# Mutating a minibinder against an ABM domain-containing protein

The target is an ABM domain-containing protein from leotiomyceta, possibly a single domain of it.

Target sequence: MYIISPLSQCTSVDKSEEFLSHLKEIAATTHANEPNCYAYAWFRSAGDNATVPSHWLRGFEVYASIEANQVEHRASSEYKAFRTAVSERHLLERPSDLRFWYPSGIGFLAKEKGDVFQRGEEGGKVQYLVTDEFVVRSGAKEEVYSQLRAVAGVAEDAADVLTFWVQDRYGKNGSSDGGGGVYEVYVLIRCSKREAFETFWKQIQTAWDQISQLVEDRRRTNWVESGIGFLSR

Its site spans helices, strands and loops, mixing hydrophobic patches with charged side chains. The 86-residue minibinder meets it with helices 1 and 3.

Starting binder: MTRQEKQLARIKKLSSYIKELREIASGEKTVSDEERKEIIKEIKEFIKEVKEFIKSSDSDDEDDHEGDEFLEDLLLEIENILDGEF

The two are predicted to dock like this:
């Protein structure tokens, strides 16, 4: 199982809407025709602008195999049209981050089958998402993962927490700062609304403060659902 | 075989090695000291082969360039595992 979470640095609001219009077509064909893609969802920047510009987008994609991503997903006419538009119309400031992440075994991506954004084009409720990325300090992995398992238990019991999923990878050797965190962690959190996230965050604050002392290069970014994609079949 | 087919084969093999090294490092897979040394040697030889494959390209094709960048990202990941856990 392979996870990709592109950061798409669109050049303007109009270019971000064009980018999303292609993703709507891709998400539909991916859902219908690519059973080896387990999730394909896209998020808009939250309106806070403290962490991300309003015209940036983030994806979350889960594939059963390398072929599911590198062959099957790239084969559709919708994907090819999208790649052409990105290049010819200069939709991005820089290439998206396409690095693989792997499941840690901690948490959950969806609580229910058929968790789709495609049904939610209209409505006043906007799901709120947080991504938290960090490097684990040498020797701290067991304690960080123990705290993350405890937080995942709280998230499982909270009806308004729809995703709490921990991914990891071996990253660059970031040892310049005292030595040897090579283990990167990516946490995806999704709540039914922003207020639900704020309530959840207060419940887990002590655990997260402890994690923060055991990690470096921490980056939190905030997002809202776009109405495009799915997180379970 | 096209160059793109050769790229895909190398992507798959590097990814398989990354999975095996992750399993050994986590303790999900137990190997003897001799098996460990043999696996590392095999992987290092393949890393060298992939680096030569990337260097041998004289194509200006953008699809070949994307595939080679993906191989470079996988090479960085597998080298980080080897340096950090082995």
């Amino acid at each position: 199982m392979y996870i990709i979470s592109p950061l798409s640095q669109c050049t303007s609001v109009d270019k971000s809407e064009e980018f999303l219009s292609h993703l709507k077509e891709i998400a539909a064909t991916t859902h219908a025709n690519e059973p080896n893609c387990y999730a394909y969802a896209w998020f808009r920047s939250a309106g806070d602008n403290a962490t991300v510009p309003s015209h940036w987008l983030r994806g979350f994609e889960v594939y059963a195999s390398i072929e599911a991503n590198q062959v099957e997903h790239r084969a559709s006419s919708e994907y090819k049209a999208f790649r052409t538009a990105v290049s010819e119309r200069h939709l991005l400031e820089r290439p998206s981050d396409l690095r693989f992440w792997y499941p840690s075994g901690i948490g959950f991506l969806a609580k229910e089958k058929g968790d789709v954004f495609q049904r939610g084009e209209e409505g006043g409720k906007v799901q709120y998402l947080v991504t938290d990325e960090f490097v684990v300090r040498s020797g701290a992995k067991e304690e960080v993962y123990s705290q993350l398992r405890a937080v995942a238990g709280v998230a499982e019991d909270a009806a308004d927490v729809l995703t709490f999923w921990v991914q990891d990878r071996y990253g660059k050797n970031g040892s310049s700062d005292g030595g040897g965190g090579v283990y990167e962690v990516y946490v995806l959190i999704r709540c039914s609304k922003r207020e639900a996230f704020e309530t959840f965050w207060k419940q887990i604050q002590t655990a997260w403060d402890q994690i923060s002392q055991l990690v470096e290069d921490r980056r939190r970014t905030n997002w809202v659902e776009s109405g495009i994609g799915f997180l379970s079949r | 075989m096209t160059r793109q087919e050769k790229q895909l084969a190398r992507i798959k093999k590097l990814s398989s090695y990354i999975k095996e090294l992750r399993e050994i490092a986590s303790g999900e897979k137990t190997v003897s000291d001799e098996e460990r040394k043999e696996i590392i040697k095999e992987i290092k030889e393949f890393i060298k082969e992939v680096k030569e494959f990337i260097k041998s390209s004289d194509s200006d094709d953008e699809d070949d360039h994307e595939g080679d960048e993906f191989l470079e990202d996988l090479l960085l990941e597998i080298e980080n595992i080897l340096d950090g856990e082995f």

All structures and outcomes here are predicted by a model, and none is measured. Each trial mutates the parent sequence, the best design so far. Mutated positions always belong to the binder.

## Trial 1: Phe70Lys, Asn80Ser

Against the parent sequence, the variant with lysine in place of Phe70 and serine in place of Asn80 loses heavily on predicted affinity. In the parent's helix 3, Phe70 rests against target Gln70 and Phe100, and Asn80 hydrogen-bonds to the target's Gly171 backbone. The variant cannot be placed reliably, so a penalty for burying lysine's charge is only a guess.

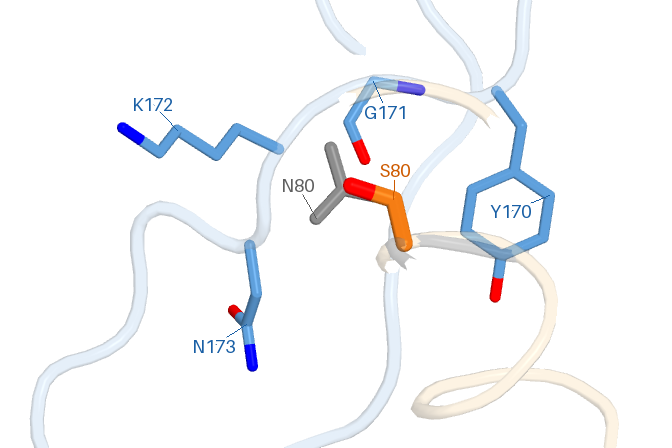
Serine in place of Asn80, old side chain gray and new orange, with target Tyr170 through Asn173 in blue. In every panel, a dashed line is a polar contact in that particular model; some don't hold up in repeat predictions, and the text doesn't count them.

## Trial 2: Gly84Ser, Glu85Gly

Helix 3 takes serine in place of Gly84 and glycine in place of Glu85. The predicted outcome for binding is a decline. Glycine gives up glutamate's packing against target Tyr170, which Ser84 only grazes. Binder Asn80 also loses its hydrogen bond, suggesting a looser helix end.

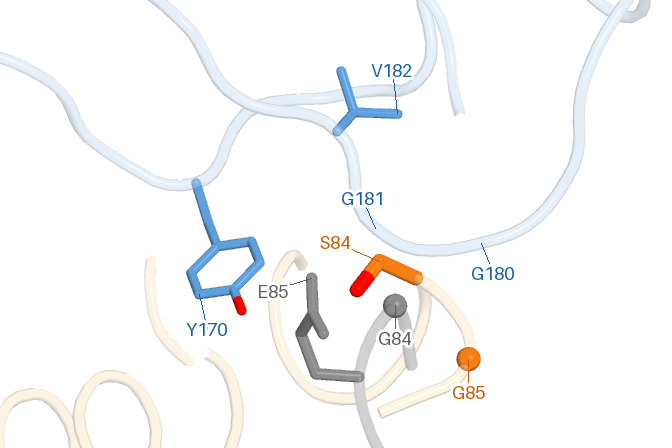
Serine and glycine in place of Gly84 and Glu85, with target Tyr170 and Gly180 through Val182.

## Trial 3: Leu8Val, Lys12Asn, Arg22Asn

With valine in place of Leu8 and asparagine in place of both Lys12 and Arg22, the binder is expected to bind less tightly. Helix 1 loses salt bridges to target Glu67 and Asp168, and position 8 leaves target Val71 as the binder shifts. Asn12's hydrogen bond to Glu67 apparently cannot compensate.

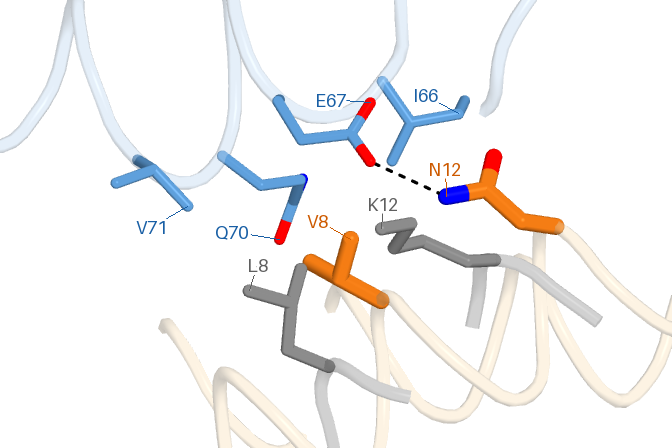
Valine and asparagine in place of Leu8 and Lys12, with target Ile66, Glu67, Gln70 and Val71.

## Trial 4: Ile11Tyr, Asn80Glu

Introduced into the parent sequence, tyrosine in place of Ile11 and glutamate in place of Asn80 produce a large loss in predicted binding. Ile11 in helix 1 originally brushes target Ile66 and Gln70, while Asn80 holds the target's Gly171 loop. The variant's placement is too uncertain to explain the loss.

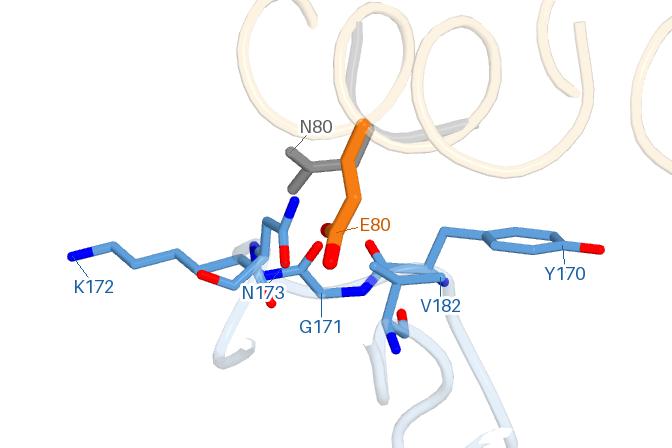
Glutamate in place of Asn80, overlaid on the parent's pose, with target Tyr170 through Asn173.

## Trial 5: Glu77Leu, Ile81Leu, Glu85Val

Leucine in place of both Glu77 and Ile81, with valine in place of Glu85, likely disfavors complex formation. Leu77 cannot reproduce glutamate's hydrogen bond to target Tyr102 or salt bridge to Arg169. Farther along helix 3, positions 81 and 85 release target Tyr170, and the binder shifts.

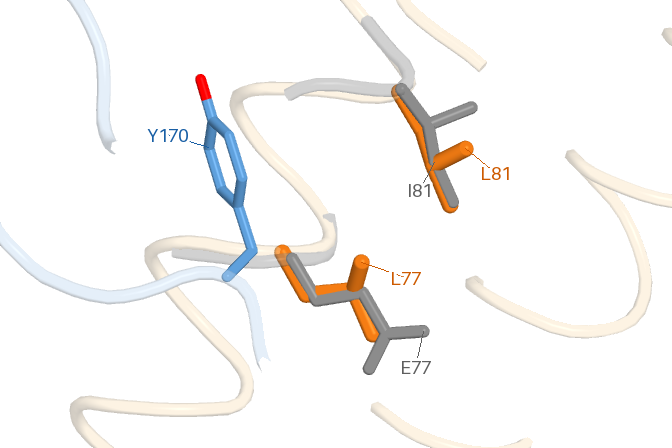
Leucines in place of Glu77 and Ile81, with target Tyr170 and the parent overlaid on the new pose.

## Trial 6: Lys12Leu, Arg22Tyr, Glu85Phe

The variant with leucine in place of Lys12, tyrosine in place of Arg22 and phenylalanine in place of Glu85 falls far behind the parent on predicted affinity. No dependable pose emerges, but removing the partners of target Glu67 and Asp168 plausibly contributes, as in trial 3.

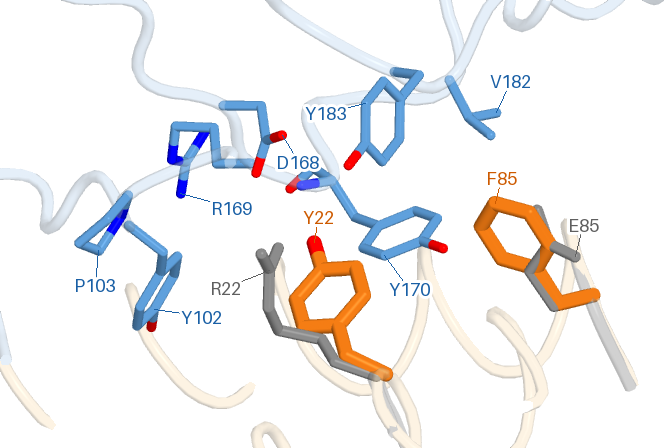
Tyrosine and phenylalanine in place of Arg22 and Glu85, overlaid on the parent's pose, with target Tyr102, Asp168 and Tyr170.

## Trial 7: Gln4Arg, Leu74Met

The binder takes arginine in place of Gln4 and methionine in place of Leu74. The predicted outcome is a large improvement. In helix 1, Gln4 has no lasting contact, whereas Arg4 hydrogen-bonds to the side chain and backbone of target Gln70, despite the target's positive Arg74 nearby. In helix 3, flexible Met74 settles against target Phe100, which leucine only skims. Longer reach may help at either position. This variant becomes the parent sequence.

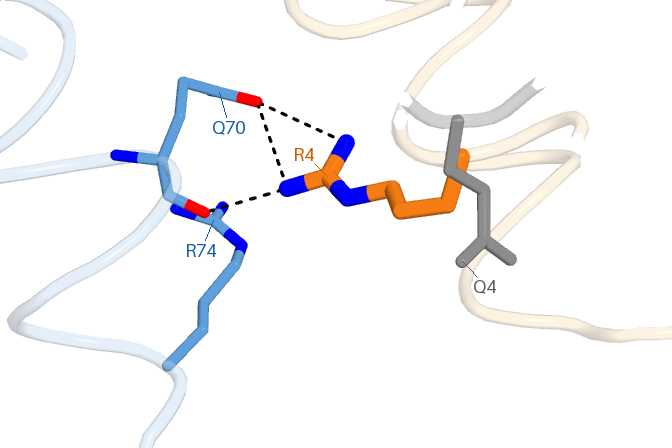
Arginine in place of Gln4, with target Gln70 and Arg74.

## Trial 8: Arg4Asn, Glu66Ala, Glu85Ile

With asparagine in place of Arg4, alanine in place of Glu66 and isoleucine in place of Glu85, the binder is expected to bind far less tightly. Position 4 lets go of target Gln70, and position 85 of Tyr170 and Gly181. Ala66 in helix 3 forfeits salt bridges to target Arg74 and Arg83. These losses probably add up.

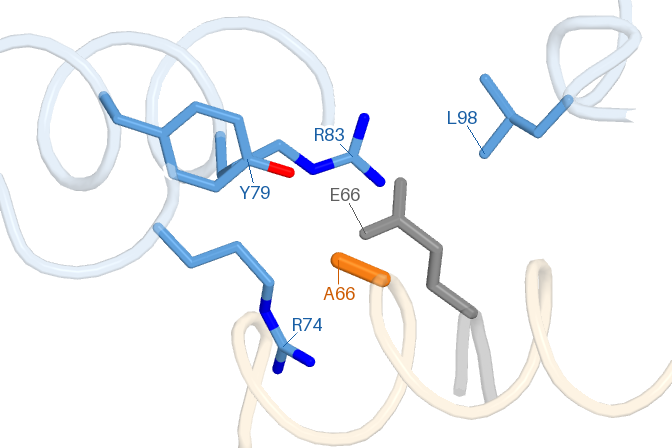
Alanine in place of Glu66, with target Arg74, Tyr79, Arg83 and Leu98.

## Trial 9: Glu62Asp, Met74Ile, Glu77Asp

Introduced into helix 3, aspartate in place of both Glu62 and Glu77 and isoleucine in place of Met74 produce a large loss in modelled binding. Position 62 loses its salt bridge to target Arg83, and position 74 leaves Phe100. Asp77 pairs with target Arg99 instead of Tyr102 and Arg169. Charge is conserved, so reach and shape seem to matter.

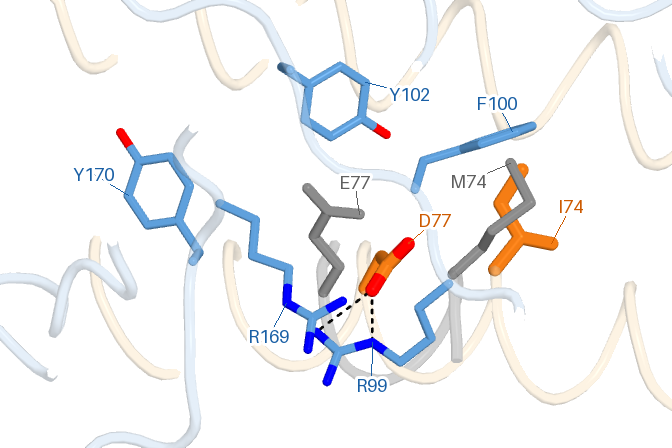
Aspartate and isoleucine in place of Glu77 and Met74, with target Arg99, Phe100, Tyr102 and Arg169.

## Trial 10: Glu62Leu, Glu77Gln

Leucine in place of Glu62 and glutamine in place of Glu77 likely leave complex formation about the same. Both trade salt bridges for packing, Leu62 against target Arg83 and Gln77 against Arg169 and Tyr170. Neither charge appears essential. The parent sequence stays.

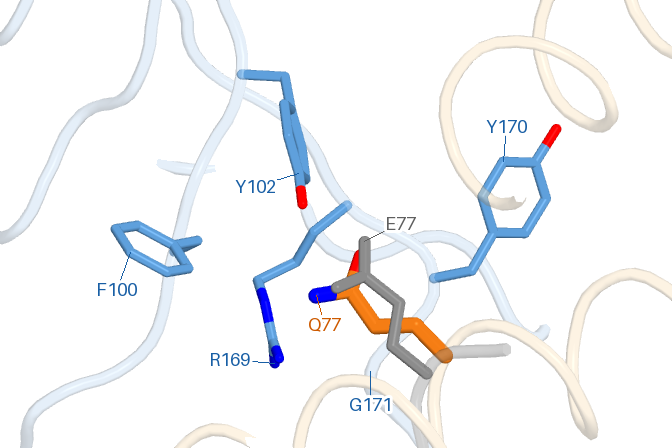
Glutamine in place of Glu77, with target Tyr102, Arg169 and Tyr170.

## Trial 11: Ile11Met, Glu77Asn, Gly84Ala

Against the parent sequence, the variant with methionine in place of Ile11, asparagine in place of Glu77 and alanine in place of Gly84 wins on predicted affinity. Asn77 exchanges target Tyr102 and Arg169 for Tyr170, packing there and hydrogen-bonding to its backbone. Met11 keeps isoleucine's contacts with target Ile66 and Gln70, while Ala84 loses a backbone hydrogen bond to target Gly181. Binder Leu76 now meets target Gly171 and Asn173, suggesting a better fit along this loop, though no mutation is isolated. All three carry forward.

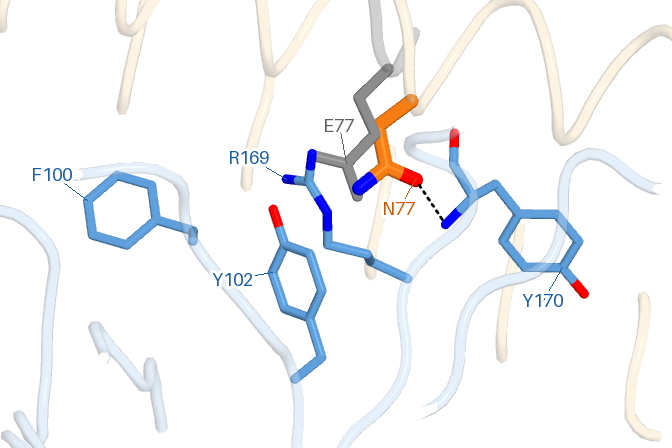
Asparagine in place of Glu77, with target Tyr102, Arg169 and Tyr170.

## Trial 12: Lys12Leu, Phe70Gln

The binder takes leucine in place of Lys12 and glutamine in place of Phe70. Predicted binding declines. Leu12 still touches target Glu67, without the salt bridge. The new glutamine hydrogen-bonds to target Gln70 and retains Leu98 and Phe100 but loses Ile4, so an aromatic ring may fill this hydrophobic patch better.

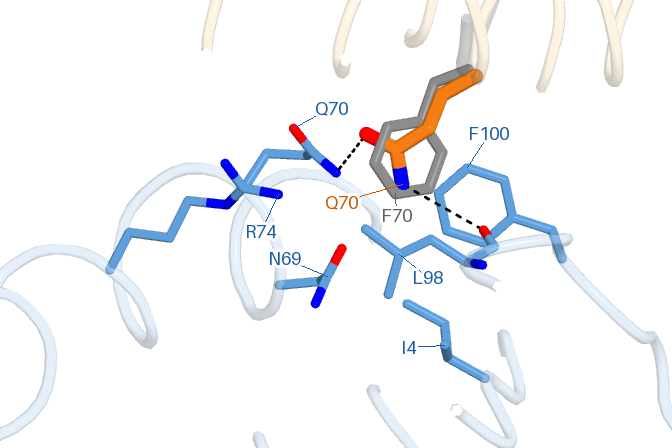
Glutamine in place of Phe70, with target Ile4, Gln70, Leu98 and Phe100.

## Trial 13: Asp73Gly, Glu85Phe

With glycine in place of Asp73 and phenylalanine in place of Glu85, much weaker binding is expected. Position 73 loses its packing against target Arg99 and its salt bridge to Arg169, and glycine may also destabilize helix 3. Phe85 still lies against target Tyr170 but lacks glutamate's hydrogen bond to it and salt bridge to Lys141.

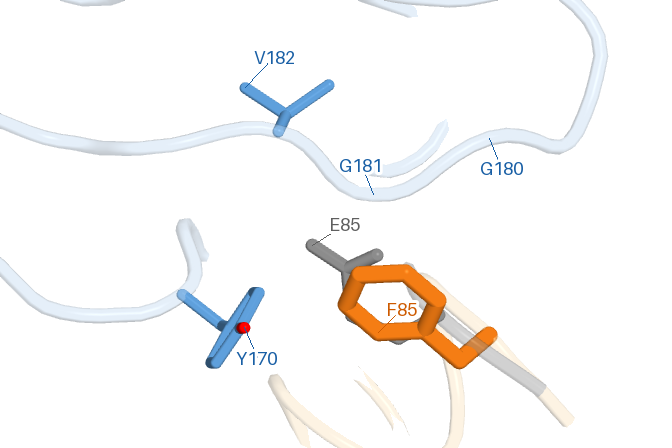
Phenylalanine in place of Glu85, with target Tyr170 and Gly181 and the parent overlaid on the new pose.

## Trial 14: Ser15Gln, Ile43Thr

Introduced into the parent sequence, glutamine in place of Ser15 and threonine in place of Ile43 produce little net change in predicted binding. In helix 1, position 15 moves its hydrogen bond from target Tyr2 to Tyr102, perhaps an even trade. Position 43, in helix 2, has no lasting target contact either way. Neither mutation is kept.

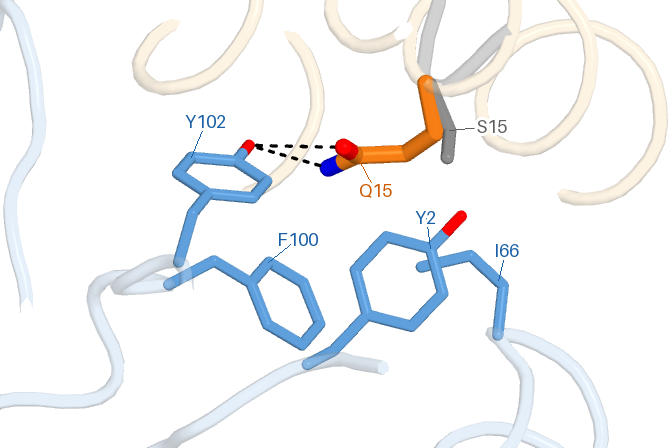
Glutamine in place of Ser15, with target Tyr2, Ile66 and Tyr102.

## Trial 15: Met74Ile, Asn80Leu, Ala84Val

Isoleucine in place of Met74, leucine in place of Asn80 and valine in place of Ala84 likely disfavor complex formation. Ile74 keeps contact with target Phe100 this time, and Leu80 and Val84 both lie against Tyr170. That packing probably fails to repay Asn80's lost hydrogen bonds to the target backbone at Tyr170 and Lys172.

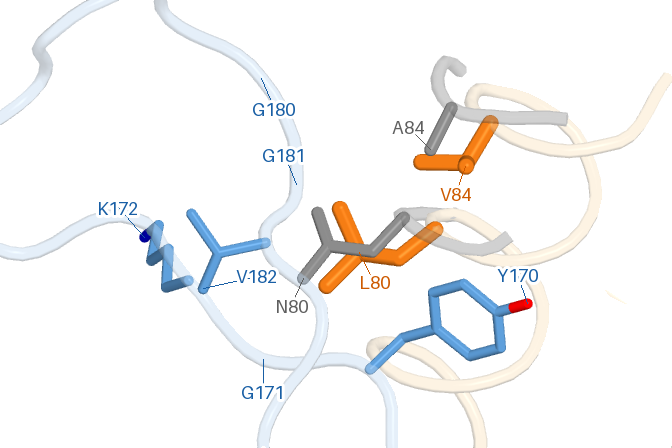
Leucine and valine in place of Asn80 and Ala84, with target Tyr170, Gly171, Lys172 and Gly181.

## The resulting design

The best design comes from trial 11 and is predicted to bind far better than the start, with a confidently modelled interface. Its new residues are Arg4, Met11, Met74, Asn77 and Ala84.

Final binder: MTRREKQLARMKKLSSYIKELREIASGEKTVSDEERKEIIKEIKEFIKEVKEFIKSSDSDDEDDHEGDEFLEDMLLNIENILDAEF

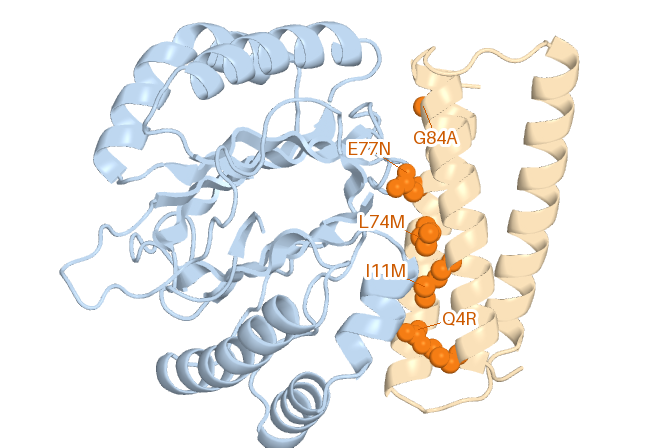
The final complex, target pale blue and binder pale orange, with side chains changed from the start as orange spheres.

## What this target wants

Because every trial combines mutations, preferences at single positions are inferences. On helix 1, the predictions favor a long hydrogen-bond donor at position 4 for target Gln70, hydrophobic residues at 8 and 11 for Val71 and Ile66, and positive charges at 12 and 22 for Glu67 and Asp168.

On helix 3, they favor phenylalanine at 70 and methionine at 74 against target Phe100. Acidic residues at 66, 73 and 85 suit the target's Arg74 and Arg83, Arg169, and Lys141, respectively. Asparagines at 77 and 80 suit the backbone of its Tyr170 loop. Binder positions 15, 43 and 62 appear more tolerant.

The predictions argue against removing the charges at 12, 22, 66, 73 and 85, making position 70 polar, or trading the hydrogen bonds at 77 and 80 for hydrophobic bulk.